The target was an SCP2 sterol-binding domain-containing protein from Peribacillus, possibly a single domain of it. Its site combined an exposed strand edge with a hydrophobic surface between sheet and helices, bordered by charged side chains.

Target sequence: MEGLQIGVITELNELAEKINDNPEHIQNEKNRVYQFNIDEIGPVQLLIKDGQVEVVKGTPQDPEVTLKLSEGKLSKLLKDNLNTAMPS

Starting minibinder, 93 residues: MSEEEFENFGEEDIEIIIKGPKLNIKNFEDVIVTYNSDGTVRLRIKSKSALIIAAALFYIFAFSEGLYYYFKDALEKNKELKRYYKKFFKAFQ

Predicted starting complex, target first:
């Protein structure tokens, strides 16, 4: 378990799970497509659909917003600011 | 240059591409705005500050009314992050 790298995809999935556990704020949201072009990994999309959040690799849908950044920067933002349930 | 001491990420290009011409964003600080012929707006951020980058990410999530609610507590915990987030709101009239 120690030395296993936790990829930023796992961190995005954890964020999605947190939202899906309490989806009240997105249950009436229209479908939305957010794209992360992660320098080391390639494109990943965060989809809001039918009151749920899904993370998928690639570009299966047309994104309304695309963010390009390194894996390290995204991981830091997720750990420090968005996913407070992460172990220290 | 004391600014170099402030950053752990270095000066990397961070790009945000937003679909739609409804945005009227002007250049500010380390953010360069380009309006493309296909109707997208490209923001290029050359910031040494992780706070500016985080604020830009939070602003993008705020395009979804619902997603913002999940992240607003993070903004309340960090006054500097909240200040940069407000700067993006002001710039994104």

Every structure and every effect on binding described here came from a computer model's predictions, not from measurement. Below, target residues are always labelled as such, and all others are the binder's.

At the start, the binder's first strand paired with the backbone of target Glu64, Thr66 and Lys68, while its second and third helices covered the hydrophobic surface. Each round made replacements in the working design, the best so far.

Round 1 introduced I17G, K19E and A54F, and the model found binding far less likely. No reliable complex was predicted. Ile17 had paired with target Thr66, and Lys19 had formed a salt bridge with target Asp62. Flexible glycine may have loosened the strand, while glutamate would have faced a like charge.

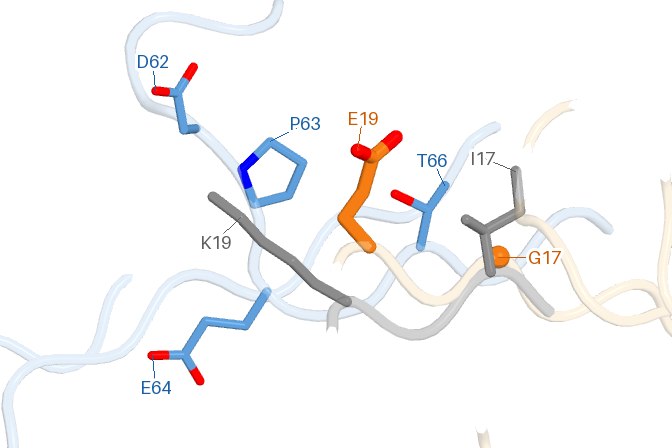
K19E and I17G near target Asp62, Glu64 and Thr66, with old side chains gray, new ones orange and target residues blue. Only one of the repeated predictions is pictured each time, with dashes for its possible hydrogen bonds; the text counts only contacts that most of the models share.

In round 2, F9Y, E15K and F71S made predicted binding far less likely. The binder could not be placed with confidence. Possibly lysine was repelled by target Lys68, which Glu15 had touched, or serine could not replace the packing of Phe71 against target Leu15 and Leu82.

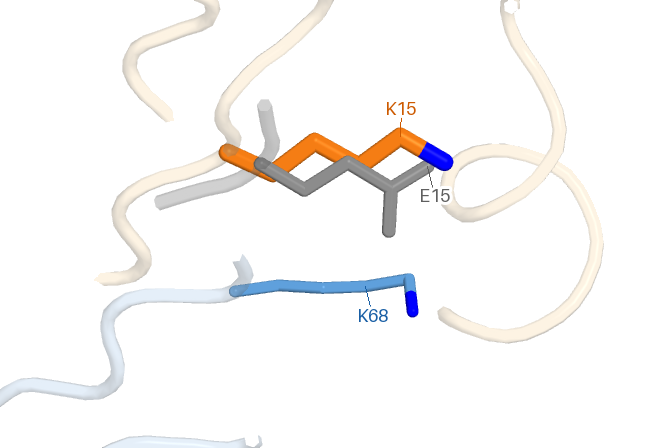
E15K beside target Lys68.

Round 3 combined I14Q, I53E and A54H, giving a design less likely to bind, by the model. Gln14 still lay against target Leu69, and positions 53 and 54 still only grazed target Leu77. Tyr70 lost its packing against target Asn22, but the contacts offered no clear cause.

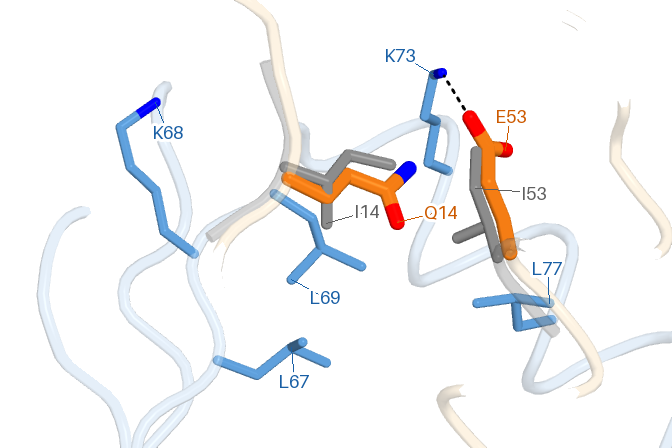
I14Q and I53E with target Leu69, Lys73 and Leu77.

L57M and F71E, in round 4, lowered the modelled likelihood of binding. Met57 kept target Leu77 and added target Leu74, but Glu71, on the third helix, held neither target Leu15 nor Leu82. Trading a ring for a charge beside these leucines probably outweighed any gain.

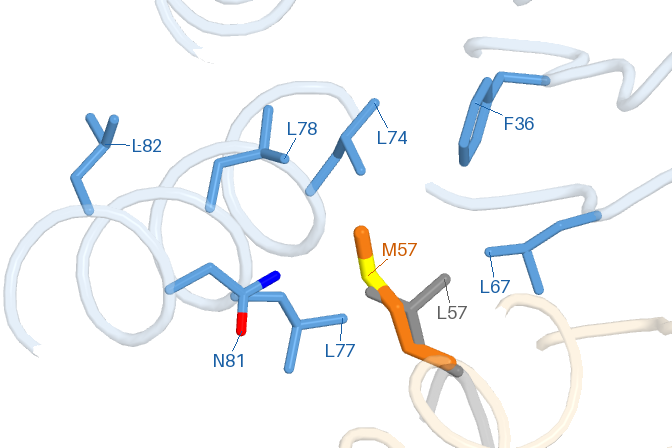
L57M among target Leu74, Leu77 and Leu78.

Round 5 tried K19A, F58K and F61W, which the model judged less likely to bind. Ala19 kept its backbone hydrogen bond but lost the salt bridge. Lys58 exchanged packing against target Asn81 and Leu82 for a hydrogen bond to the former, and Trp61 left target Tyr34 for target Leu15 and Leu46. Any of these could have mattered, and the starting sequence remained the working design.

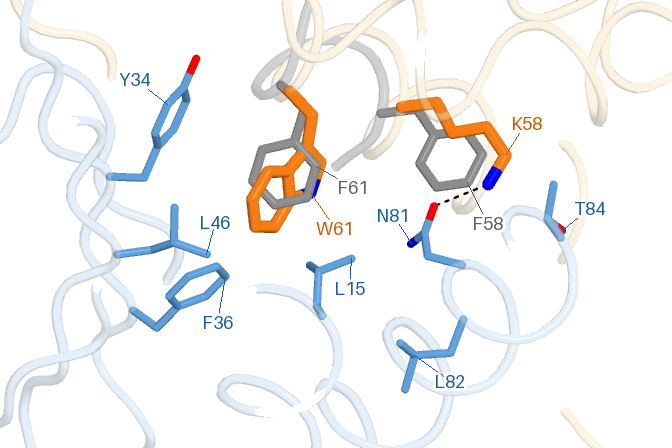
F61W and F58K near target Leu15, Phe36, Leu46 and Asn81.

Round 6 brought E12N and I60F, and the model found binding more likely. Glu12 had sat near the like charge of target Asp39, whereas neutral Asn12 rested against target Lys73. On the second helix, Phe60 kept target Tyr34 and Val65 and also reached target Phe36, Thr66 and Leu67. Reduced repulsion and fuller coverage of the sheet were both plausible reasons, and both replacements were carried forward.

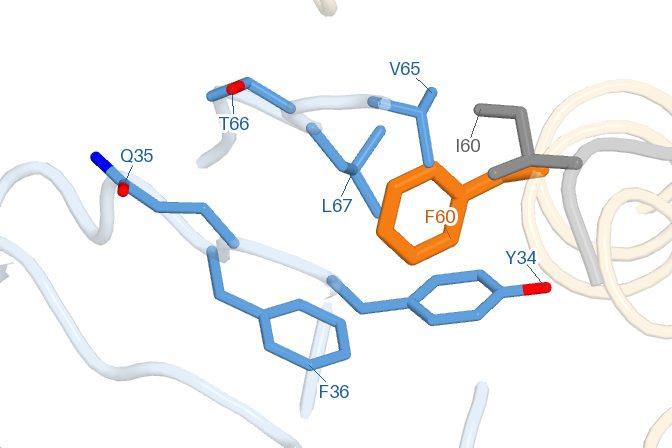
I60F against target Tyr34, Phe36, Val65 and Leu67.

With A54G, Y69K and K77H in round 7, predicted binding became less likely. Lys69 still touched target His25, but the binder shifted, taking Ile53 and Leu57 off target Leu77. Glycine may have destabilized the second helix.

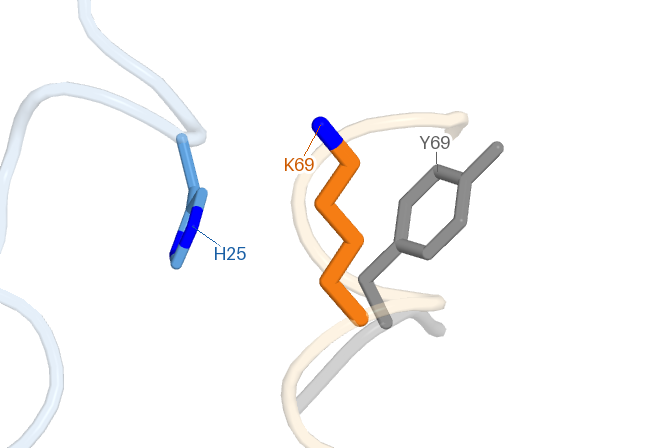
Y69K beside target His25.

Round 8 made I53Q, E65G and D73N, raising the modelled likelihood of binding. Ile53 had leaned on target Leu77, while Gln53 packed against target Lys73 and hydrogen-bonded to it, as an amide oxygen readily does with lysine. Positions 65 and 73 had little or no contact, so glutamine was the likeliest contributor, though untested alone. All three entered the working design.

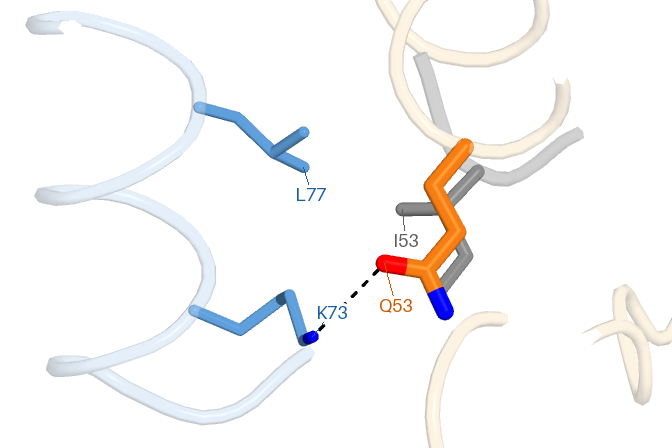
I53Q with target Lys73 and Leu77.

Q53W and S64Y followed in round 9, and the design was far less likely to bind, by the model. Trp53 touched target Lys73 and Leu77 but lost the hydrogen bond. Tyr64 settled against target Tyr34, while Phe60 lost target Tyr34, Phe36 and Thr66, suggesting that the added bulk displaced better packing.

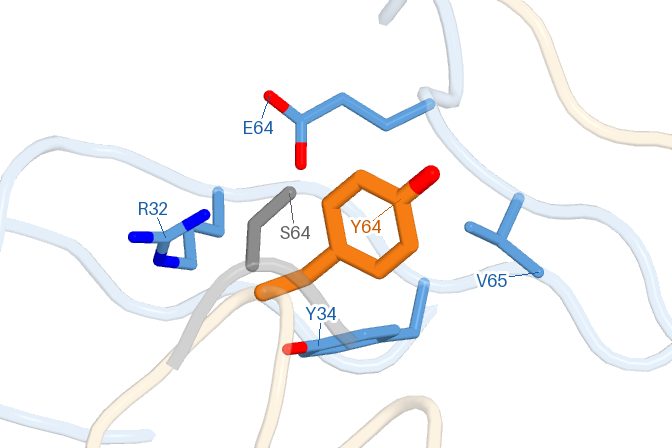
S64Y near target Arg32 and Tyr34.

Round 10 paired I18W with G66D, and the model rated binding less likely. Asp66, on the third helix, pressed a negative charge against target Glu29, probably causing repulsion. Trp18 gained target Val65, but Phe63 lost that residue and Ile16 lost target Leu67.

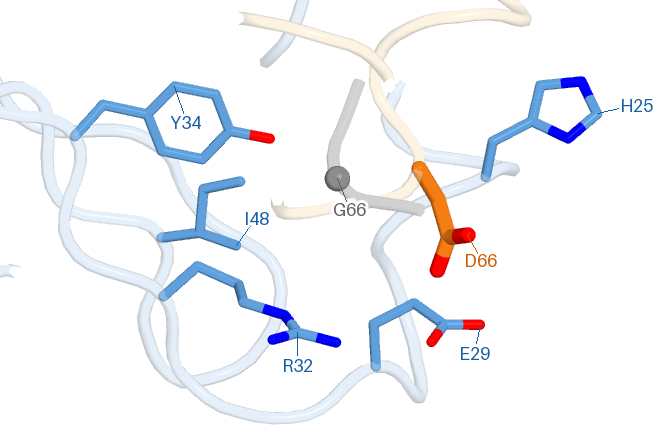
G66D near target Glu29, Arg32 and Tyr34.

In round 11, F9A, K19N and F58T reduced the predicted chance of binding. Position 9 had no stable contact either way. Asn19 swapped the salt bridge for a hydrogen bond to the backbone of target Pro63, and the smaller Thr58 no longer held target Asn81. Either loss may have contributed.

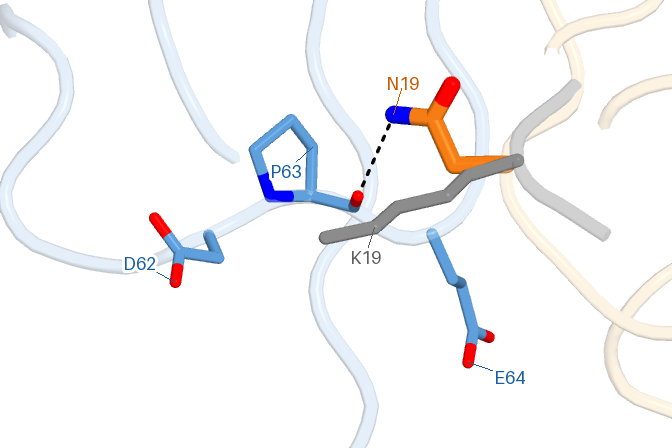
K19N beside target Asp62, Pro63 and Glu64.

Round 12 tested I25E, T34A and G66A, which the model judged more likely to bind. Positions 25 and 34 made no lasting contact, but Ala66 packed against target Glu29, which glycine had only brushed. Its methyl group may have filled a small gap and steadied the helix without aspartate's charge. Asn12 also gained a hydrogen bond to target Lys73. This became the working design.

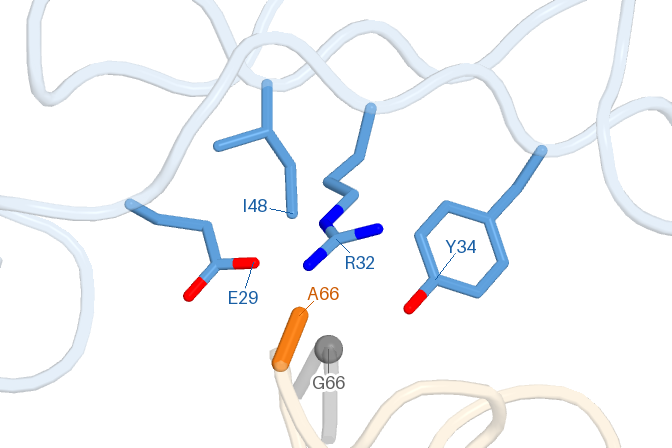
G66A among target Glu29, Arg32, Tyr34 and Ile48.

After F60A, A66G and Y69L in round 13, modelled binding was less likely. Ala60 retained only target Leu67, Gly66 drew back from target Glu29, and Leu69 scarcely reached target His25. Each side chain had shrunk, so lost packing was the probable cause.

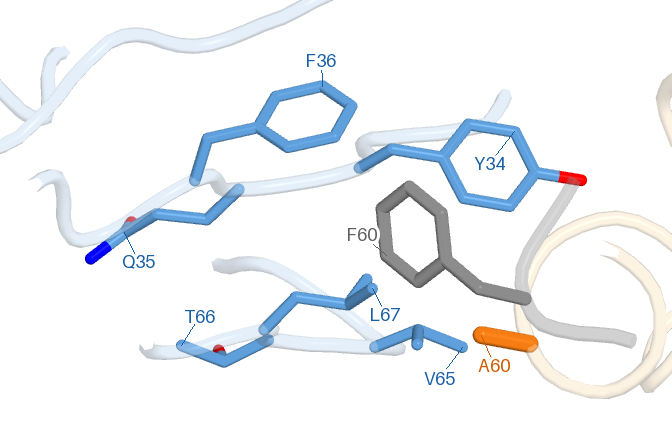
F60A facing target Tyr34, Phe36, Val65 and Leu67.

Round 14 introduced F63I, K86E and F92V, lowering the predicted likelihood of binding. Ile63 kept target Val65 but lost packing against target Glu64 and a backbone hydrogen bond to target Tyr34. The other positions had no stable contact, which pointed to this loop without proving it responsible.

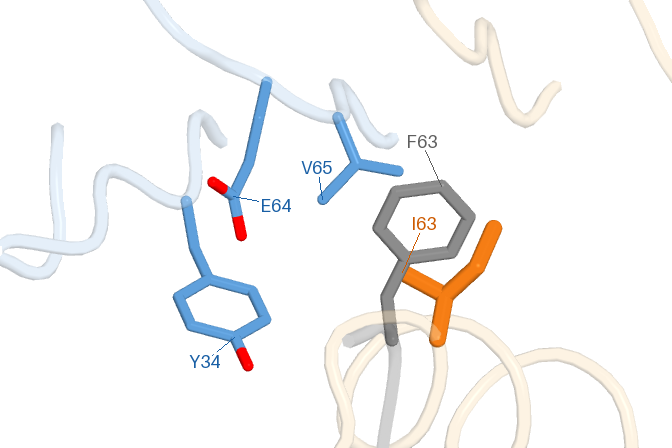
F63I with target Tyr34, Glu64 and Val65.

D13H, L57W and Y69F, in round 15, left the design far less likely to bind, by the model. No dependable complex emerged to explain why. Leu57 had fitted against target Leu77, where tryptophan may have been too large.

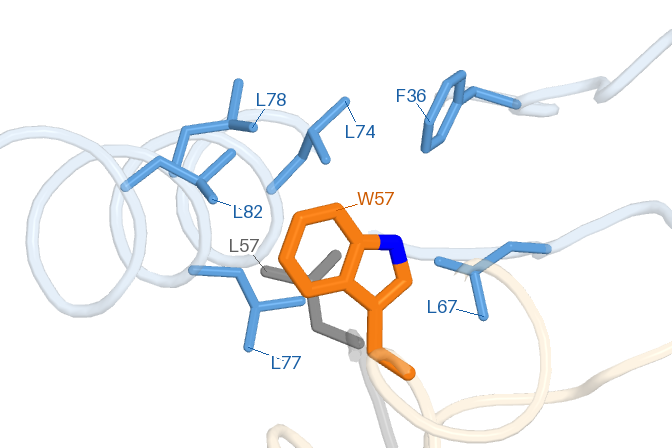
L57W among target Phe36, Leu74, Leu77 and Leu78.

Round 16 combined N12Y and F60L, and predicted binding became far less likely. Tyr12 lost the hydrogen bond to target Lys73, Leu60 held no steady contact, and the binder moved, separating Gln53 from that lysine too. Hydrophobicity alone seemed insufficient at position 60, although the two effects could not be separated.

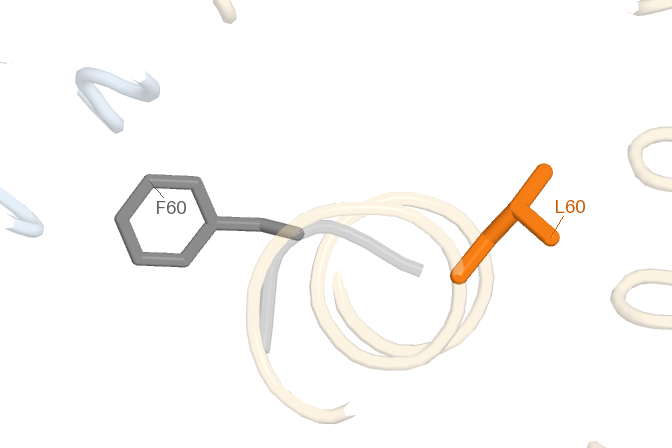
F60L, with the old binder laid onto the new pose.

In round 17, I18M, K19I and F61I sharply reduced the modelled chance of binding. Met18 gained target Val65, but Ile19 gave up the salt bridge, and Ile61 lost the ring's packing against target Leu15, Phe36 and Leu78. Phe60 also slipped off target Tyr34 and Phe36, suggesting that the neighbouring rings worked together.

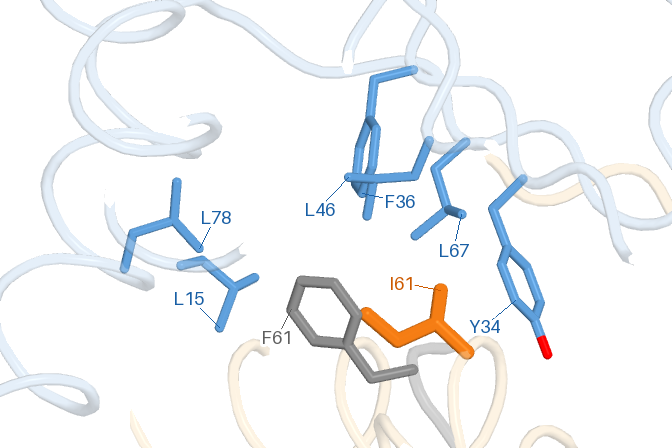
F61I near target Leu15, Tyr34, Phe36 and Leu78.

Round 18 made E15F, F60Y and Y70F, and the model found binding far less likely. The binder's placement was too uncertain to read new contacts. Tyr70 had hydrogen-bonded to the backbone of target Asn22 and His25, which a phenylalanine side chain cannot do, while Tyr60 may have pushed a hydroxyl into hydrophobic surroundings.

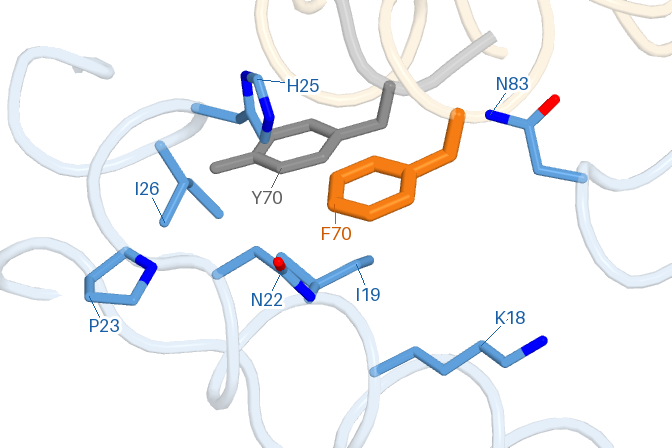
Y70F beside target Ile19, Asn22 and His25.

The working design from round 12 was the best overall, carrying E12N, I25E, T34A, I53Q, I60F, E65G, G66A and D73N. By the model, it was far more likely to bind than the start, and its interface was predicted with confidence.

Final sequence: MSEEEFENFGENDIEIIIKGPKLNEKNFEDVIVAYNSDGTVRLRIKSKSALIQAAALFYFFAFSGALYYYFKNALEKNKELKRYYKKFFKAFQ

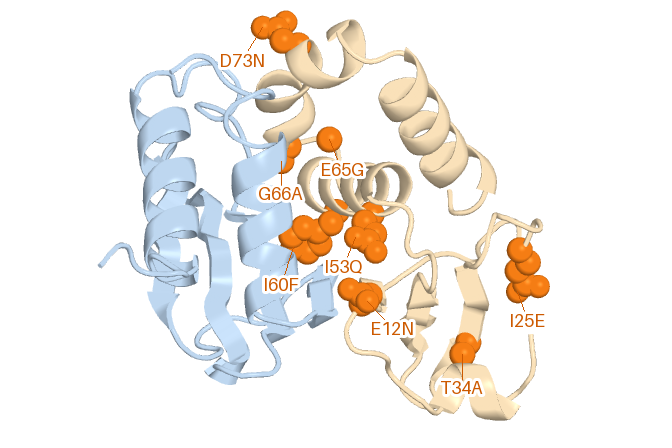
The whole final complex, with the target pale blue, the binder pale orange and side chains that differ from the start as orange spheres.

Because replacements always came in groups, preferences at single positions remained inferences. The predictions favored a hydrophobic centre: Phe60 across the target's sheet, Phe61 against target Leu15, Phe36 and Leu78, and Leu57, Phe58, Phe63 and Phe71 around them. Alongside it, Glu15 and Ile17 paired with the target's strand edge.

At the rim, the predictions favored matched polar groups: lysine at 19 for target Asp62, neutral amides at 12 and 53 for target Lys73, and tyrosine at 70 for the backbone of target Asn22 and His25. A small, uncharged alanine suited position 66. They disfavored designs that put acids beside target Glu29, Asp39 or Asp62, shrank the central phenylalanines or made them polar, or crowded large rings into positions 53, 57 or 64.